User: What chemical problem does this site pose? The target is a WWE domain-containing protein from Cunninghamellaceae, and the binder is a nanobody.

Target sequence: MANNAEWVYAMGSSWNRYDSSTIKQIEYLWMRNASGWIKSKSFHSDFIYIDTNDLSMTYGSYTYVIARRCA

Starting nanobody: EVQLQESGGGLVQAGGSLRLSCAASGRTSSIIVVGWFRQAPGKEREFVAEIKKRSGRTYYADSVKGRFTISRDNAKNTVYLQMNSLKPEDTAVYYCAALASSDRKVLYWGQGTQVTVSS

Structure prediction before any mutation:
């Protein structure tokens, strides 16, 4: 499961995939039941905050629902 | 709304110490995490340390573990970064950031304070 897991975030009615590096970082947080800051290539190499308790990502003034999928 | 202002930067010799402050104003009760970040010339911004409001739990980048300490003074709405055993590689603009959570989550960033470590 962990090696094939992917992470996505919702924008409107569409789910968008993160780049592989960001997926690995989110998976690391998820497996440790942790929340934290991630530098994400999918977000211009800026920092986002991943909250694994409520499955959300915050970038600037926007919060997105995120989800884990098994590939 | 939350506003963040860093202070305490300056010039210091290698091996020295500085304490940075991140003063928060506005809706400070909504802050749930404060972090310190840094950006050296020609490099990407990198994570330094964070402190969680509720648990008090701290987390540090490997490059600063054992040398830097993040702490908090709730009465002053201020988070500190105590930087000891400074190295030229620690030269950067240091930024604080806060995750605020009320009806929505919002990231706020400070303007930065320069730290220069001379050999």

Model: The binder has to cover aromatic side chains on the target's strands, W37, F47 and Y49, while satisfying charged neighbours: K39, D51 and D54. Numbering runs sequentially along each chain, without an antibody scheme. The structures and binding effects discussed here are predictions, not measurements.

User: The first trial makes K53I and L99F in the binder. K53, in CDR2, has no steady contact, while L99, in CDR3, rests against target Y49 and T58. Does the binder become less sticky?

Model: No, it is predicted to become stickier, and this variant becomes the baseline. F99 keeps both contacts and adds target W37, while I53 stays out of contact. The ring plausibly covers the aromatic patch more fully, though neither mutation is tested alone.

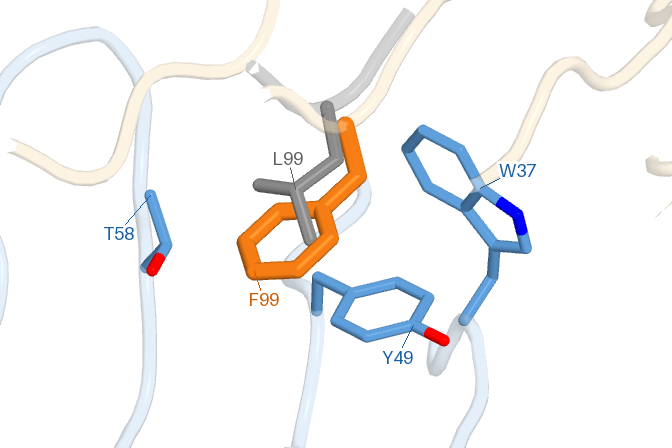
Binder L99F beside target W37, Y49 and T58, with the old side chain gray, the new one orange and target residues blue. These views use one predicted model apiece and draw its polar contacts as dashes; the text follows the consensus of the predictions, so the two can differ.

User: Next come G35R and F99L. G35, in CDR1, grazes target W37, and F99 lies against target W37, Y49 and T58. Tell me plainly whether the pair helps or harms.

Model: It harms predicted binding severely, so the baseline stays. No reliable binding pose emerges. Since the starting design accommodates L99, the likelier culprit is arginine, which brings bulk and charge beside the target's tryptophan.

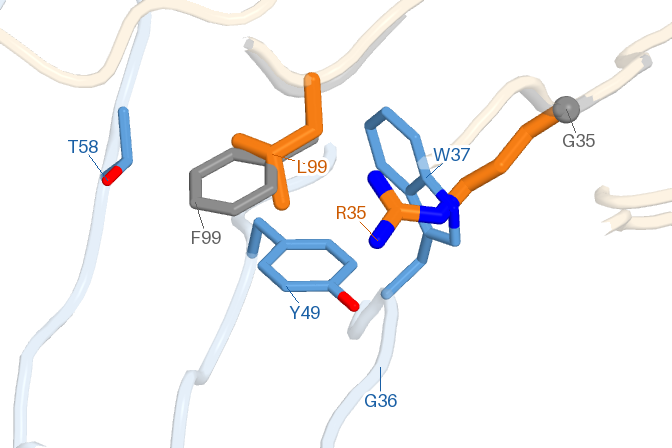
F99L and G35R overlaid on the earlier pose, with target G36, W37, Y49 and T58.

User: Binder E50, in CDR2, hydrogen-bonds to target W37, and A97, in CDR3, sits against it. Does E50Y with A97W enhance binding?

Model: No, predicted binding falls sharply, and the pair is dropped. The complex cannot be placed with confidence. Two large rings may crowd the space that target W37 occupies, but their effects cannot be separated.

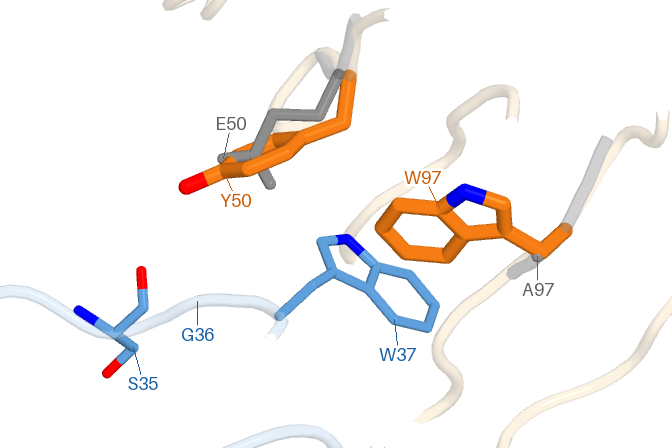
E50Y and A97W overlaid on the earlier pose, with target S35, G36 and W37.

User: What's the verdict on L107E? This CDR3 leucine touches target W37, I48, Y49 and T58, and its backbone hydrogen-bonds to that of target G60.

Model: Very unfavourable, with much weaker binding expected, so leucine stays. The model finds no convincing pose. Burying a carboxylate among largely nonpolar groups probably costs it water without supplying a compensating partner.

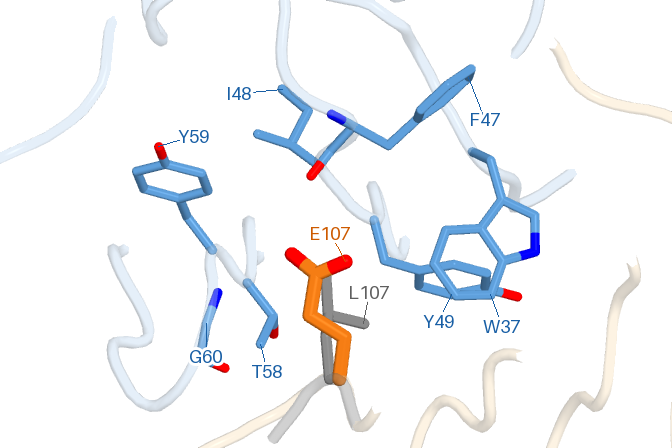
L107E overlaid on the earlier pose, with target W37, F47, I48, Y49, T58 and G60.

User: Take A97L with L107A. Both original residues touch target W37, and L107 also reaches target I48, Y49, T58 and G60. Is binding increased, decreased or unchanged?

Model: Greatly decreased in the prediction, and neither is kept. The binding arrangement becomes uncertain. Alanine may leave a hollow at binder position 107, leucine may overfill position 97, or both.

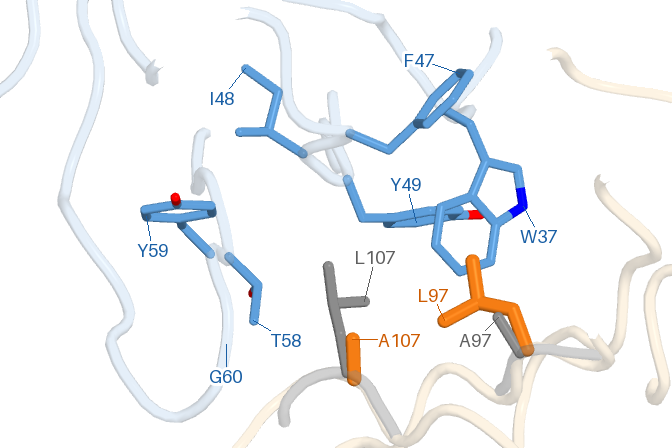
L107A and A97L overlaid on the earlier pose, with target W37, I48, Y49, T58 and G60.

User: Now A98V and L107F, both in CDR3. A98 only brushes target W37, while L107 fills the patch beside it. Is this variant less sticky?

Model: Yes, far less by the prediction, so the baseline holds. V98 still only brushes target W37. F107 keeps the backbone bond and reaches target F47 and Y59, but loses Y49. Meanwhile binder F47, E50 and A97 all lose their hold on target W37. The added bulk may disturb the fit around that tryptophan, though either mutation could contribute.

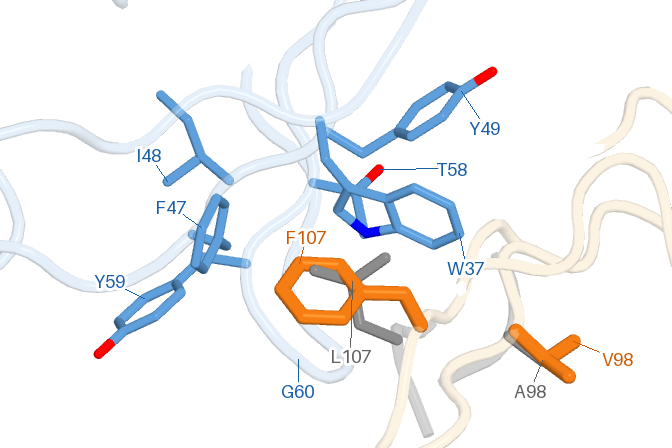
L107F and A98V with target W37, F47, I48, Y49, T58, Y59 and G60.

User: Do A97L and A98F help or harm? The first alanine rests on target W37, and the second hardly meets it.

Model: They harm modelled binding badly and are set aside. No dependable pose is found. Every variant so far that enlarges either alanine fares poorly, suggesting limited room at the base of CDR3, although each carries two mutations.

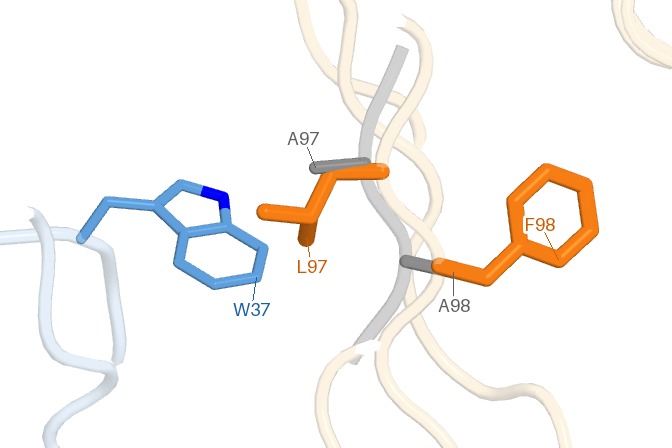
A97L and A98F beside target W37.

User: Binder K105, in CDR3, forms a salt bridge with target D54, lies along target S56, T58 and T63, and hydrogen-bonds to T63 through the backbone. Does K105I enhance binding?

Model: No, the computed binding is greatly reduced, and lysine stays. There is no trustworthy pose to inspect. Isoleucine cannot form the salt bridge, and its branched shape may fit poorly where lysine's flexible chain lies.

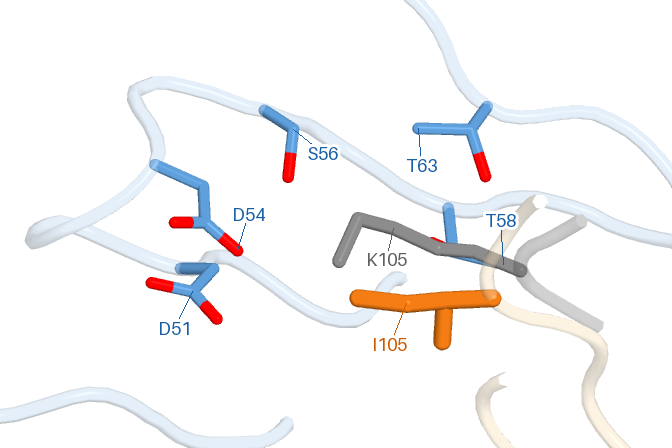
K105I with target D51, D54, S56, T58 and T63.

User: What's the verdict on V33A with E50D? Binder V33, in CDR1, touches target Y49, and E50 hydrogen-bonds to target W37.

Model: Favourable: predicted binding improves, and both enter the baseline. A33 touches target W37 as well as Y49. D50 rests against target W37 without the hydrogen bond, while binder F47, A97 and L107 lose contact with that ring. Shorter side chains may let the tryptophan settle differently, but the contacts do not readily explain the gain or show which mutation causes it.

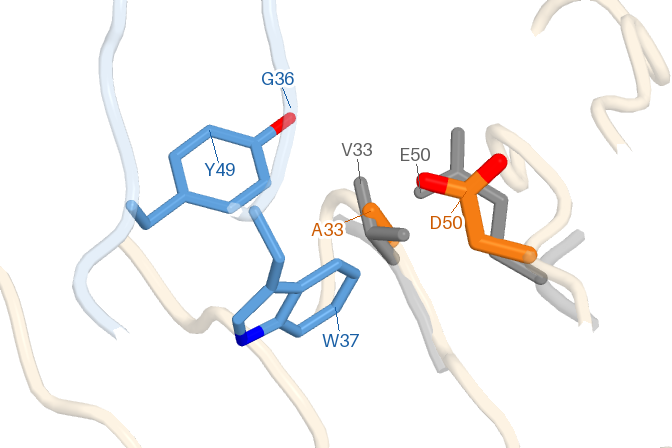
V33A and E50D with target G36, W37 and Y49.

User: How would you classify the effect of L107I? The leucine now touches target I48, Y49 and T58, with its backbone bond to target G60.

Model: Predicted binding is increased, and I107 joins the baseline. It keeps those contacts and adds target W37. Binder F47 and A97 regain that ring and D50 hydrogen-bonds to it, though A33 loses it. Isoleucine matches leucine in size and nonpolar character, so its branching nearer the backbone probably gives a better fit.

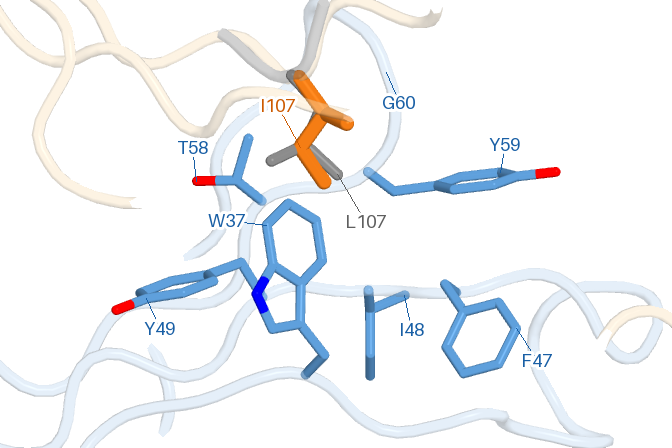
L107I with target W37, F47, I48, Y49, T58 and G60.

User: Binder K52, in CDR2, hydrogen-bonds to the backbone of target S35, and I107 contacts target W37, I48, Y49, T58 and G60. Do K52T and I107S make the binder less sticky?

Model: Yes, it is expected to be much less sticky, so both are discarded. No pose is well supported. Small, polar serine probably leaves the nonpolar patch unfilled, and threonine may be too short to reach target S35.

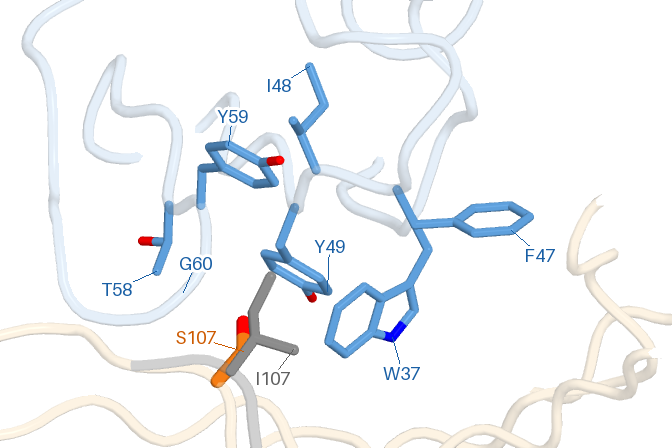
I107S with target W37, F47, I48, Y49, T58 and G60.

User: Binder G35 makes just glancing contact with target W37. Plainly, does G35D help or harm?

Model: It harms predicted binding heavily, and glycine stays. The model cannot settle on a pose. Together with the arginine variant, this suggests that there is little room for a side chain here, or that either charge is unwelcome. A residue can matter while touching very little.

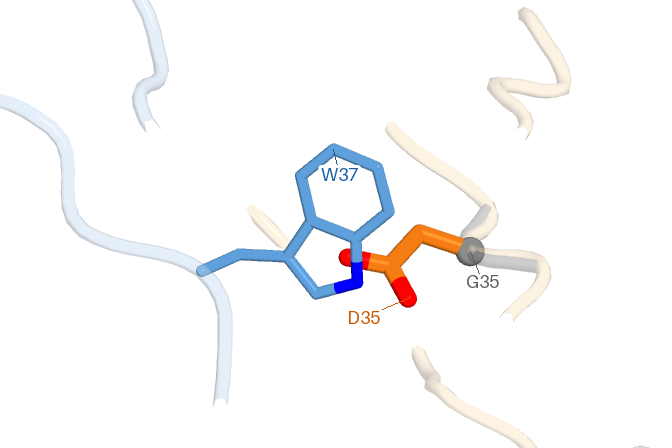
G35D overlaid on the earlier pose, beside target W37.

User: Does F99I enhance binding? The binder's phenylalanine covers target W37, Y49 and T58.

Model: No, predicted binding is about the same, and the baseline keeps F99. I99 touches the same residues. Binder A33 and I107 lose target Y49, while K105 gains a hydrogen bond to target S56. A sizeable nonpolar side chain seems sufficient here, with no need for a ring.

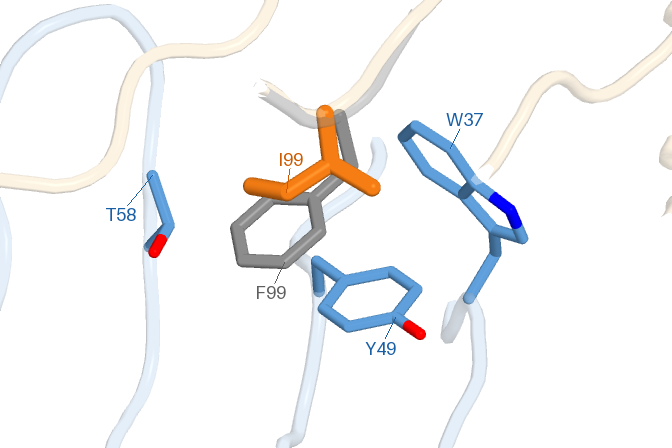
F99I with target W37, Y49 and T58.

User: What about D50M with K105T? Binder D50 touches and hydrogen-bonds to target W37, while K105 pairs with target D54 and lies along S56, T58 and T63.

Model: Strongly unfavourable in the prediction, so the baseline is unchanged. No credible pose results. Methionine is a poor hydrogen-bond acceptor and threonine cannot make the salt bridge, so either loss could be responsible.

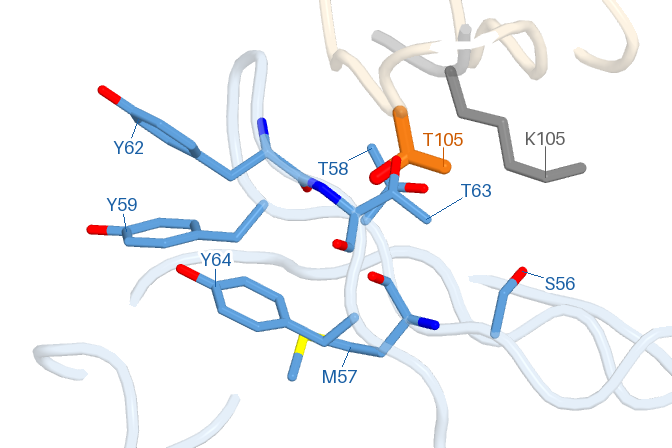
K105T overlaid on the earlier pose, with target S56, T58, Y59, Y62 and T63.

User: Classify K105Q, which on its own replaces that same lysine paired with target D54.

Model: Modelled binding is decreased, though less drastically, and lysine is retained. Q105 keeps target T58 and the backbone bond to target T63, and adds another hydrogen bond to T63. It loses the salt bridge and the contact with target S56. A long polar chain apparently preserves the pose better than isoleucine or threonine, but does not make up for the charge.

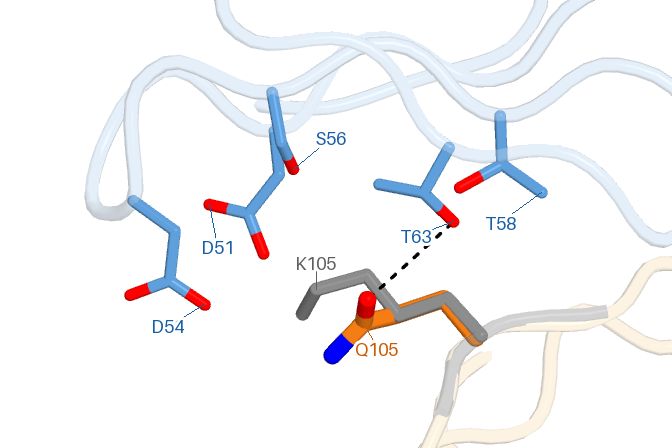
K105Q with target D51, D54, S56, T58 and T63.

User: Binder K52 bonds to the backbone of target S35, and V106, in CDR3, touches target S61. With K52H and V106I, is the binder less sticky?

Model: Yes, it is predicted to be less sticky, and neither is adopted. I106 still touches target S61. H52 loses the bond to target S35 and merely skims Y49, and binder D50 loses its hydrogen bond to target W37. Those lost bonds may explain the decline, though V106I cannot be cleared.

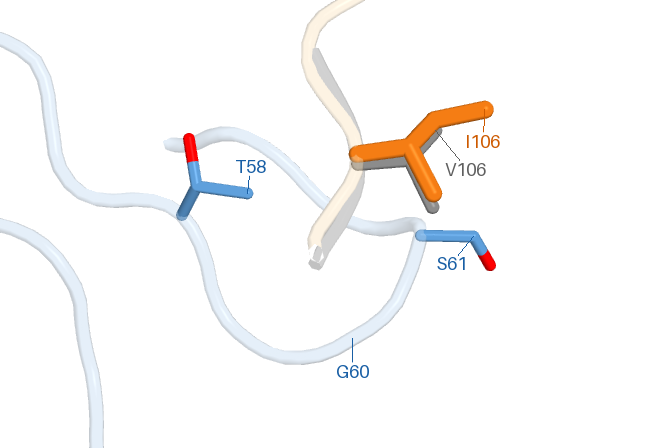
V106I with target T58, G60 and S61.

User: Which design comes out best overall?

Model: The one carrying V33A, E50D, K53I, L99F and L107I. It has a confidently modelled interface and is predicted to bind far better than the start.

Final nanobody: EVQLQESGGGLVQAGGSLRLSCAASGRTSSIIAVGWFRQAPGKEREFVADIKIRSGRTYYADSVKGRFTISRDNAKNTVYLQMNSLKPEDTAVYYCAAFASSDRKVIYWGQGTQVTVSS

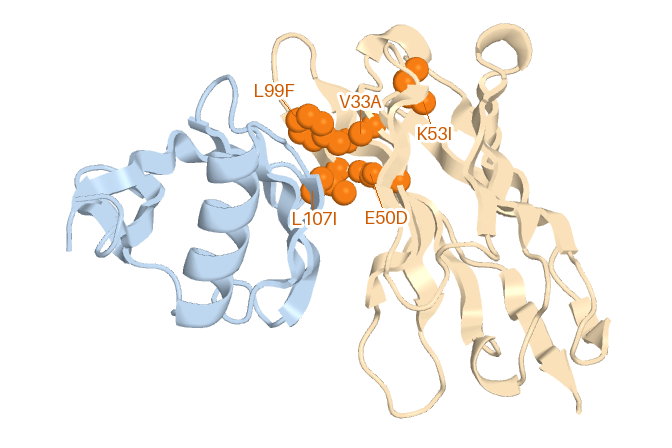
The final complex, with the target pale blue, the binder pale orange and the changed side chains as orange spheres.

User: So what does this target want from a binder?

Model: The predictions favor a close, mostly nonpolar fit around target W37 and Y49. On the binder, that means isoleucine at 107, with its backbone bonded to target G60, and phenylalanine or isoleucine at 99. They also favor small residues at 35, 97 and 98, and alanine at 33 paired with aspartate at 50, which hydrogen-bonds to target W37.

Polar anchors complete the fit: binder K105 pairs with target D54, and binder K52 bonds to target S35. In the framework, binder F37, F47 and W109 cover target F47, while binder E44 and R45 engage target K39, although no trial tests these.

The predictions argue against charge at binder positions 35 and 107, removing the charge at 105 and, less directly, shrinking 107 or adding bulk around target W37.